The target was a DUF1488 domain-containing protein from Methylobacteriaceae, of which this sequence may be a single domain. Its site spanned several strands and their adjoining loops, one rich in proline.

Target sequence: MSETIQDDFARYTFTVYPPPVPGLPWLSVCIGPDGYVLDSEAFATQAEAMTVTQKAQEVLLASIVRKCRRPADALMH

The starting binder was a 126-residue nanobody: QVQLQESGGGLVMTGGSLRLSCAVSGRIDSFLYVAWFRQAPGKEREFVSGMAVRNGTTYSADSVKDRFTISRDKTKNTVYLQMNSLKPEDTAVYYCAALALVRDRGGRGYVLRLYWGQGTQVTVSS

Structure prediction before any mutation:
Amino acid sequence: MSETIQDDFARYTFTVYPPPVPGLPWLSVCIGPDGYVLDSEAFATQAEAMTVTQKAQEVLLASIVRKCRRPADALMH
Amino acid sequence: QVQLQESGGGLVMTGGSLRLSCAVSGRIDSFLYVAWFRQAPGKEREFVSGMAVRNGTTYSADSVKDRFTISRDKTKNTVYLQMNSLKPEDTAVYYCAALALVRDRGGRGYVLRLYWGQGTQVTVSS
């Protein structure tokens, strides 16, 4: 179970890029298993970019865990 | 091949307004960030204003942030710079720039690539 979750999570790439020239932002980028950019966001500072990247990883991991469980109340309505 | 083409520059009186346009070849949504830079005679190229493409967040240099506004038209693949309350110190060549993340063809990684337009002259007279 946890190895399957780690394998699914490891197919995503999270990278923080520094600005290539002065005035451009720090970038938080998530690349999906198919090699396409799933999400990107710009920040004024490295600290902001790193913090958001960590939160994005946590959100993705939680999403993977939910998909590995059978939904008990999928039809609550 | 990515190409950026600026237009809308010209001569304007102090206190006047101009709107610069940057036509982007291909899809603007494939870029991470778009920006305007400028270079006055004898000075280094400097950041003016930029926009994160996915969420629309904008950034501007302190010297212009109350006067200049970056925007885009999703349907026309065009980036704009609205310049209001122009001053002689705004005289410069203005460049459009776009930042992409491209896959390294020979490798498995990604590299940042910054594309530049040719520039458009803005002259603000007294």
């Amino acid at each position: 179970m946890s190895e399957t979750i780690q394998d699914d999570f490891a197919r995503y790439t999270f990278t923080v890029y520094p600005p290539p020239v002065p005035g451009l932002p720090w970038l938080s980028v998530c690349i999906g298993p198919d090699g396409y950019v799933l999400d990107s966001e710009a920040f004024a500072t490295q600290a902001e970019a790193m913090t958001v990247t960590q939160k994005a990883q946590e959100v993705l991991l939680a999403s993977i865990v939910r998909k590995c469980r059978r939904p008990a109340d999928a039809l609550m309505h | 091949q990515v190409q950026l083409q600026e237009s809308g520059g010209g001569l304007v009186m102090t206190g006047g307004s101009l709107r610069l346009s940057c036509a982007v070849s291909g899809r603007i949504d494939s870029f991470l960030y778009v920006a305007w830079f400028r270079q006055a005679p004898g000075k280094e190229r400097e950041f003016v204003s930029g926009m994160a493409v996915r969420n629309g967040t904008t950034y501007s240099a302190d010297s212009v942030k109350d006067r200049f506004t970056i925007s885009r038209d999703k349907t026309k693949n065009t980036v704009y710079l609205q310049m209001n309350s122009l001053k002689p110190e705004d005289t410069a060549v203005y460049y459009c720039a776009a930042l992409a993340l491209v896959r390294d063809r020979g490798g498995r990684g990604y590299v940042l690539r910054l594309y530049w337009g040719q520039g458009t002259q803005v002259t603000v007279s007294s």

Residues are numbered sequentially along each chain, with no antibody scheme applied. All structures were modeled, and the effects on binding are estimates that no experiment has checked.

The first mutant carried L112Q in CDR3, where the leucine had packed against the target's Tyr17. Computed binding went up, and this became the current lead. Gln112 kept that contact, reached the target's Leu27 and hydrogen-bonded to the backbone of Pro18. The amide probably helped by adding a polar anchor that leucine cannot offer.

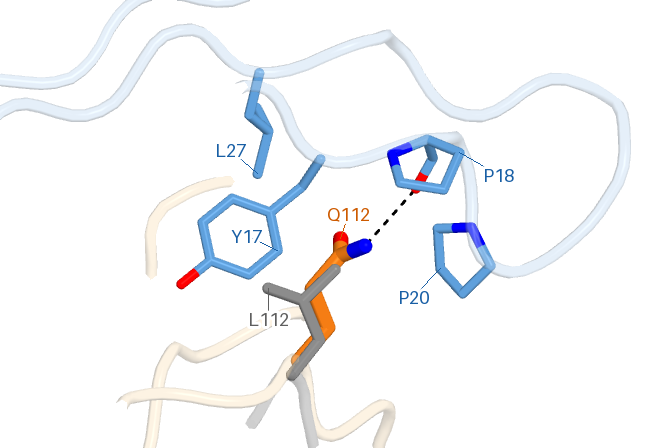
L112Q beside target Tyr17, Pro18, Pro20 and Leu27, with the old side chain gray, the new one orange and the target's residues blue. Dashes in these pictures mark polar contacts in a single prediction; the text follows the consensus of the predictions, so the two can differ.

V111I and R113Q changed the CDR3 residues on either side. Val111 had grazed the target's Tyr17, and Arg113 had no lasting contact. Predicted binding was essentially unchanged, so neither swap was kept. Neither new side chain engaged the target steadily, suggesting that these positions contributed little directly.

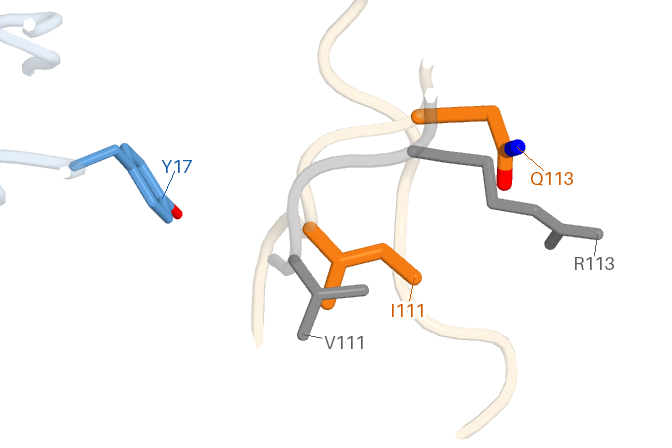
V111I and R113Q, shown with target Tyr17.

In CDR1, L32H replaced a leucine that rested on the target's Leu27. This mutant was expected to be a weaker binder and was dropped. His32 hydrogen-bonded to the target's Ser40 but left Leu27, and the new bond apparently did not repay the lost hydrophobic packing.

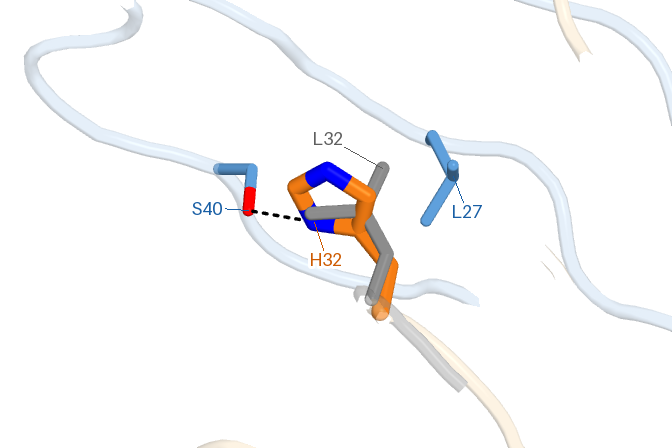
L32H with target Leu27 and Ser40.

Next came R54H in CDR2 with L99I in CDR3. Arg54 had formed a salt bridge with the target's Asp39, while Leu99 only brushed Pro20 and Leu27. The predicted effect was negative, and the current lead stood. His54 bonded to the target's Leu38 backbone and packed on Asp39 and Ser40, and Ile99 settled against Pro20 and Leu24. Losing the salt bridge to a mostly neutral histidine was a plausible cost, though the swaps were not separated.

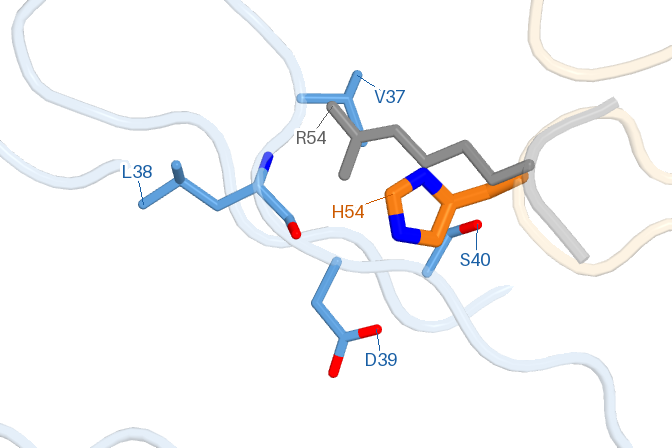
R54H near target Val37, Leu38, Asp39 and Ser40, with the old binder laid onto the new pose.

L114R altered a CDR3 leucine that lay against Val21 and Leu24 in the target's proline-rich loop. It was predicted to destabilize the complex severely and was discarded. Modeling found no reliable binding arrangement, probably because a long, charged side chain was a poor match for that nonpolar patch.

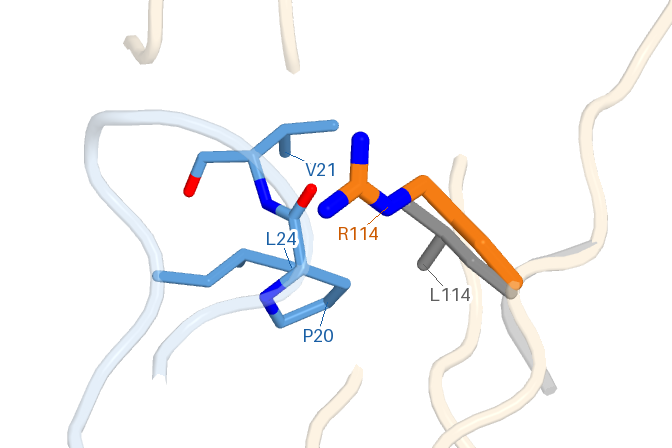
L114R by target Pro20, Val21 and Leu24, with the mutant laid onto the earlier design's pose.

L101W and L114Y put aromatic rings into CDR3. Leu101 had packed on the target's Tyr17 and Val29, and Leu114 on Val21 and Leu24. Computed binding fell sharply, and both were rejected. The binder shifted, with Trp101 on the target's Tyr17 and Ile31 and Tyr114 hardly reaching Pro20. Its Arg54 salt bridge and Gln112 hydrogen bond disappeared, suggesting that one or both rings were too bulky for the earlier fit.

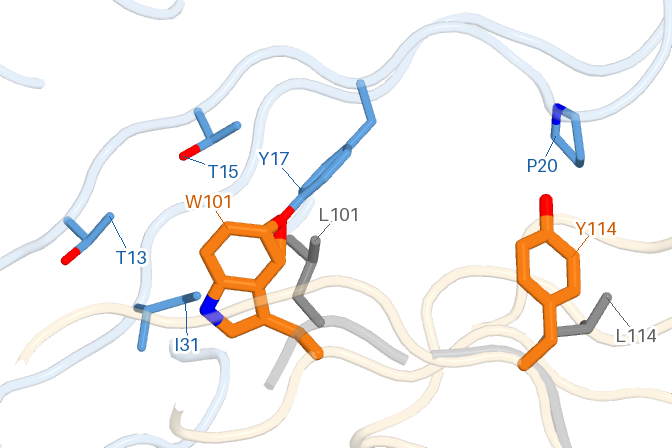
L101W and L114Y among target Thr13, Thr15, Tyr17, Pro20 and Ile31, with the old binder laid onto the new pose.

The following mutant combined L99F, Y110H and Q112D in CDR3. Leu99 had only skimmed the target, and Gln112 had held its Tyr17, Pro18 and Leu27. Tyr110 had packed on the target's Ile31 and Val37, bonded to the Gly35 backbone, and used its own backbone to bond to Tyr17. A much weaker binder was expected, and the set was dropped. In a displaced pose, Phe99 met the target's Pro20, but His110 and Asp112 had no stable partners. Losing those anchors likely outweighed new contacts made by CDR1.

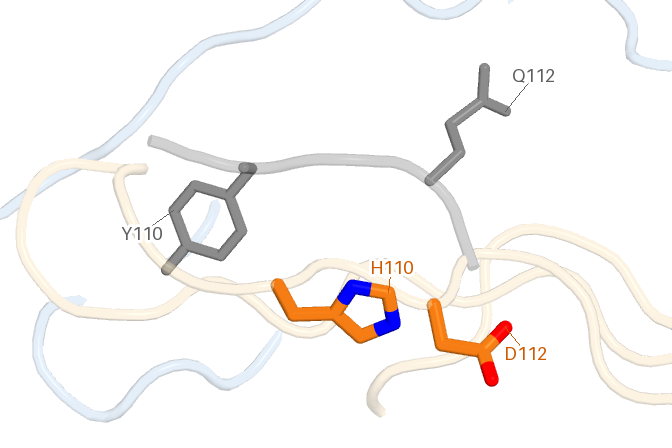
Y110H and Q112D, with the old binder laid onto the new pose and no target residue close enough to draw.

A35D, R54T and Y110M spanned all three CDRs. Ala35 had just touched the target's Leu24, Arg54 had paired with Asp39, and Tyr110 had contacted Tyr17, Ile31, Gly35 and Val37. The predicted effect was strongly negative, so none was retained. No convincing pose emerged. A charge near the target's Leu24 and removal of the salt bridge were both plausible causes, and the methionine's share was unknown.

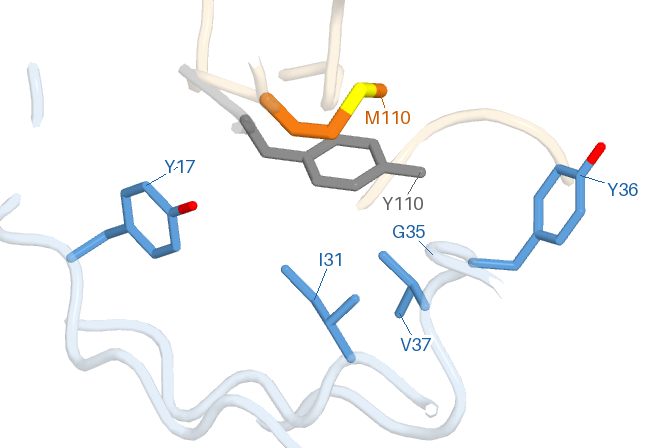
Y110M near target Tyr17, Ile31, Gly35 and Val37, with the mutant laid onto the earlier design's pose.

A35F and Q112L changed the alanine beside the target's Leu24 and the glutamine bonded to its Pro18. Computed binding went down steeply, leaving the current lead in place. The complex could not be modeled with confidence. The starting design had docked with Leu112, so crowding by Phe35 was the likelier culprit, compounded by the missing hydrogen bond.

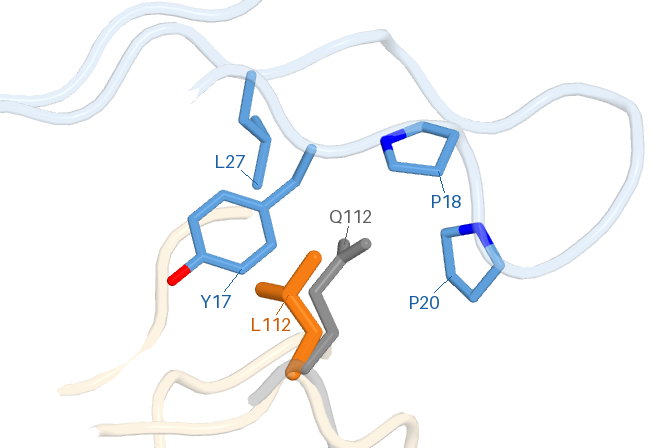
Q112L near target Tyr17, Pro18, Pro20 and Leu27, with the mutant laid onto the earlier design's pose.

Y33G was paired with Y110F. Tyr33 in CDR1 had lain on the target's Leu24 and Pro25, and Tyr110 had spanned Tyr17, Ile31, Gly35 and Val37. The pair was predicted to destabilize the complex greatly and was set aside. There was no dependable pose. Glycine removed an entire ring from the interface, probably a greater loss than the hydroxyl at position 110.

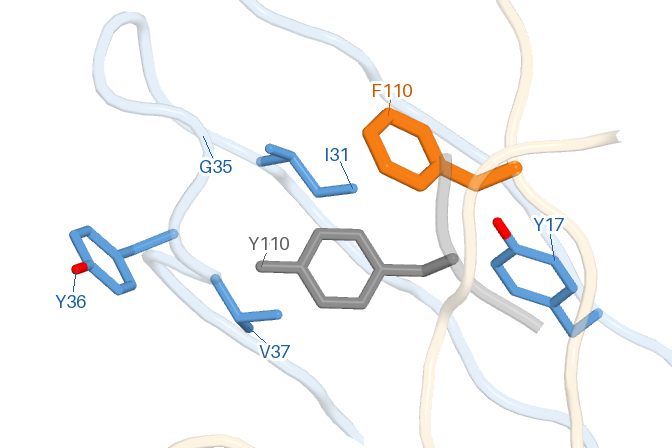
Y110F with target Tyr17, Ile31, Gly35, Tyr36 and Val37.

Y110L probed that CDR3 tyrosine and its contacts alone. Computed binding held roughly level, and the swap was not adopted. Leu110 kept the backbone bond to the target's Tyr17 and the packing on Ile31, while giving up Gly35 and Val37. Neither the ring nor its hydroxyl appeared essential.

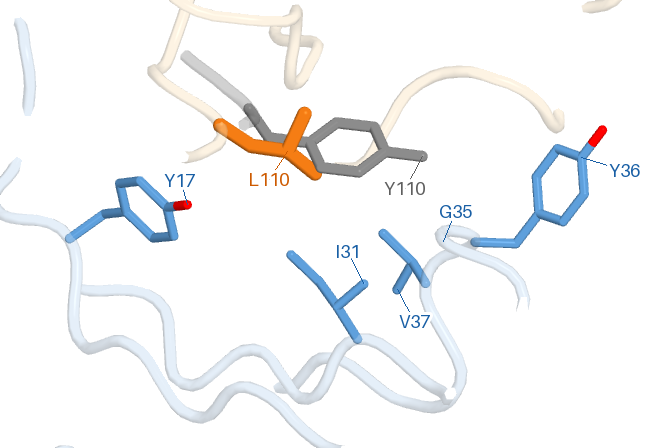
Y110L with target Tyr17, Ile31, Gly35, Tyr36 and Val37.

S30N, A52D and Y110F came together. Ser30 in CDR1 had no steady partner, Ala52 in CDR2 barely reached the target's Ala42, and Tyr110 sat as before on Ile31 and Val37. This mutant was expected to be a far stronger binder and became the current lead. Asn30 packed on the target's Val37 and bonded to its backbone, while Asp52 bonded to the Ala42 backbone. Phe110 kept the Tyr17 bond and packed on Ile31 and Gly35. The added backbone bonds may have driven the gain, but no swap could be credited individually.

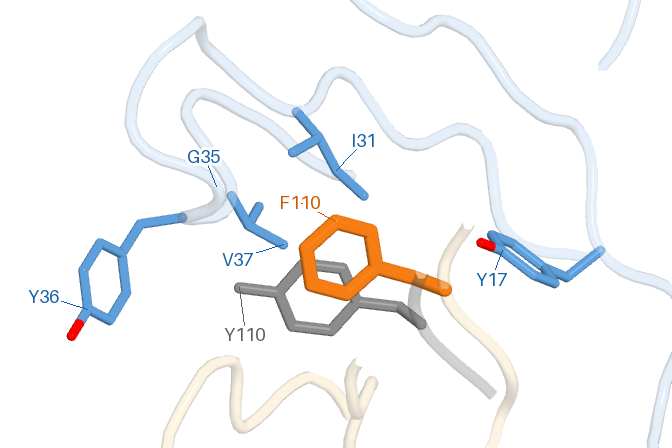
Y110F shown against target Tyr17, Ile31, Gly35, Tyr36 and Val37.

R27I and L32H in CDR1 were then joined by R103S in CDR3. Arg27 had made no regular contact, Leu32 now packed on the target's Leu27, Val37 and Ser40, and Arg103 grazed Asp34 and Gly35. Computed binding dropped a long way, and all three were discarded. Ile27 and Ser103 found no steady partners, and the binder's Asn30 let go of the target's Val37. His32 again bonded to Ser40 while abandoning Leu27, which made it the main suspect given its earlier result.

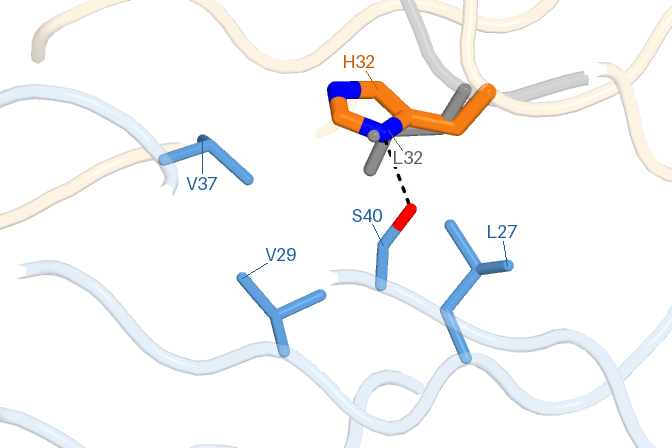
L32H with target Leu27, Val29, Val37 and Ser40.

L99I and L101V introduced beta-branched side chains into CDR3. Leu99 had packed on the target's Pro20, and Leu101 on Tyr17 and Val29. The swaps were predicted to stabilize the complex and entered the current lead. Ile99 covered the target's Pro20, Leu24 and Leu27, while Val101 kept only Tyr17. Broader packing at position 99 may have helped, although the same swap had not rescued R54H. The binder's Asn30 lost its Val37 contacts, so these were evidently dispensable here.

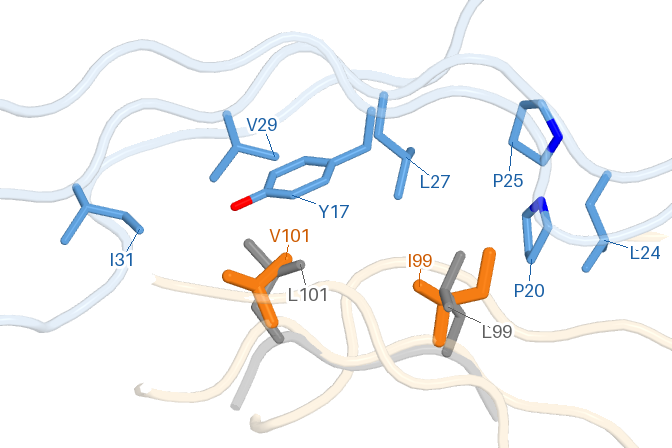
L99I and L101V among target Tyr17, Pro20, Leu24, Leu27 and Val29.

D52Y and N55G in CDR2 accompanied V101N. Asp52 had bonded to and packed on the target's Ala42, Asn55 had brushed Glu41, and Val101 had rested on Tyr17. The predicted effect was neutral, and the current lead remained. Tyr52 spread over the target's Leu27, Glu41 and Ala42 and bonded to Ser40 and Glu41, while Gly55 made no lasting contact. Asn101 bonded to the target's Tyr17 and reached Ile31 and Val37. Packing lost by the binder's Leu32, Tyr33 and Phe37 may have offset these gains.

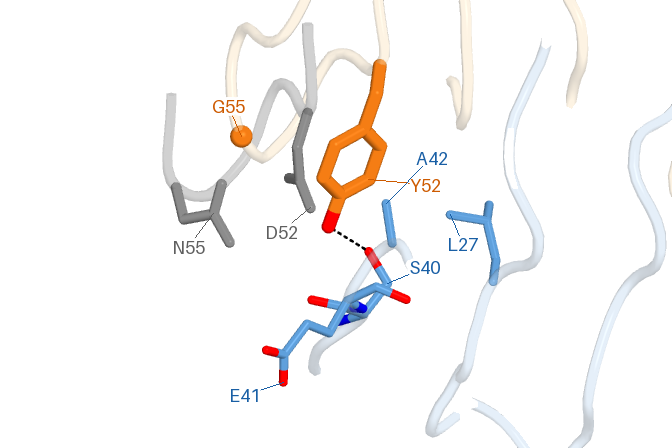
D52Y and N55G with target Leu27, Ser40, Glu41 and Ala42.

R105G removed a CDR3 side chain that had no consistent contact with the target. Computed binding stayed about the same, and the swap was not kept. Gly105 was equally uninvolved, as would be expected outside the interface.

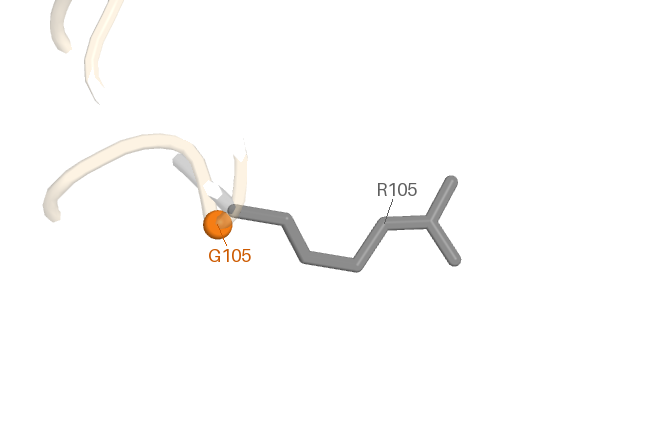
R105G, with no target residue near enough to be drawn.

The best design overall carried S30N, A52D, L99I, L101V, Y110F and L112Q. It was expected to be a much stronger binder than the start, and its interface was modeled with confidence.

Final sequence: QVQLQESGGGLVMTGGSLRLSCAVSGRIDNFLYVAWFRQAPGKEREFVSGMDVRNGTTYSADSVKDRFTISRDKTKNTVYLQMNSLKPEDTAVYYCAAIAVVRDRGGRGFVQRLYWGQGTQVTVSS

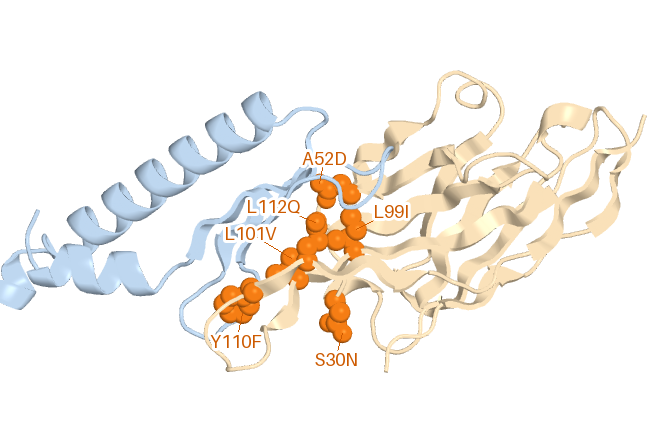
The final complex, with the target pale blue, the binder pale orange and the side chains that differ from the start as orange spheres.

The predictions favored nonpolar cover over the target's proline-rich loop and Leu27, supplied by the binder's Leu32, Tyr33, Ile99 and Leu114 and by framework Phe37 and Phe47. Around the target's Tyr17, they favored a modest side chain at binder position 101, a hydrophobic one at 110 to meet Ile31, and Gln112 to bond to the Pro18 backbone. Along the target's Leu38 to Ala42 strand, the preferred design used Arg54 to pair with Asp39 and a hydrogen-bonding residue at 52. Binder positions 105, 111 and 113 seemed tolerant.

The clearest things to avoid were arginine at binder position 114 and histidine at 32. On the less certain evidence of combined swaps, the predictions also disfavored bulk or charge at 35, large rings at 101 and 114, and removal of Tyr33, Arg54 or Gln112.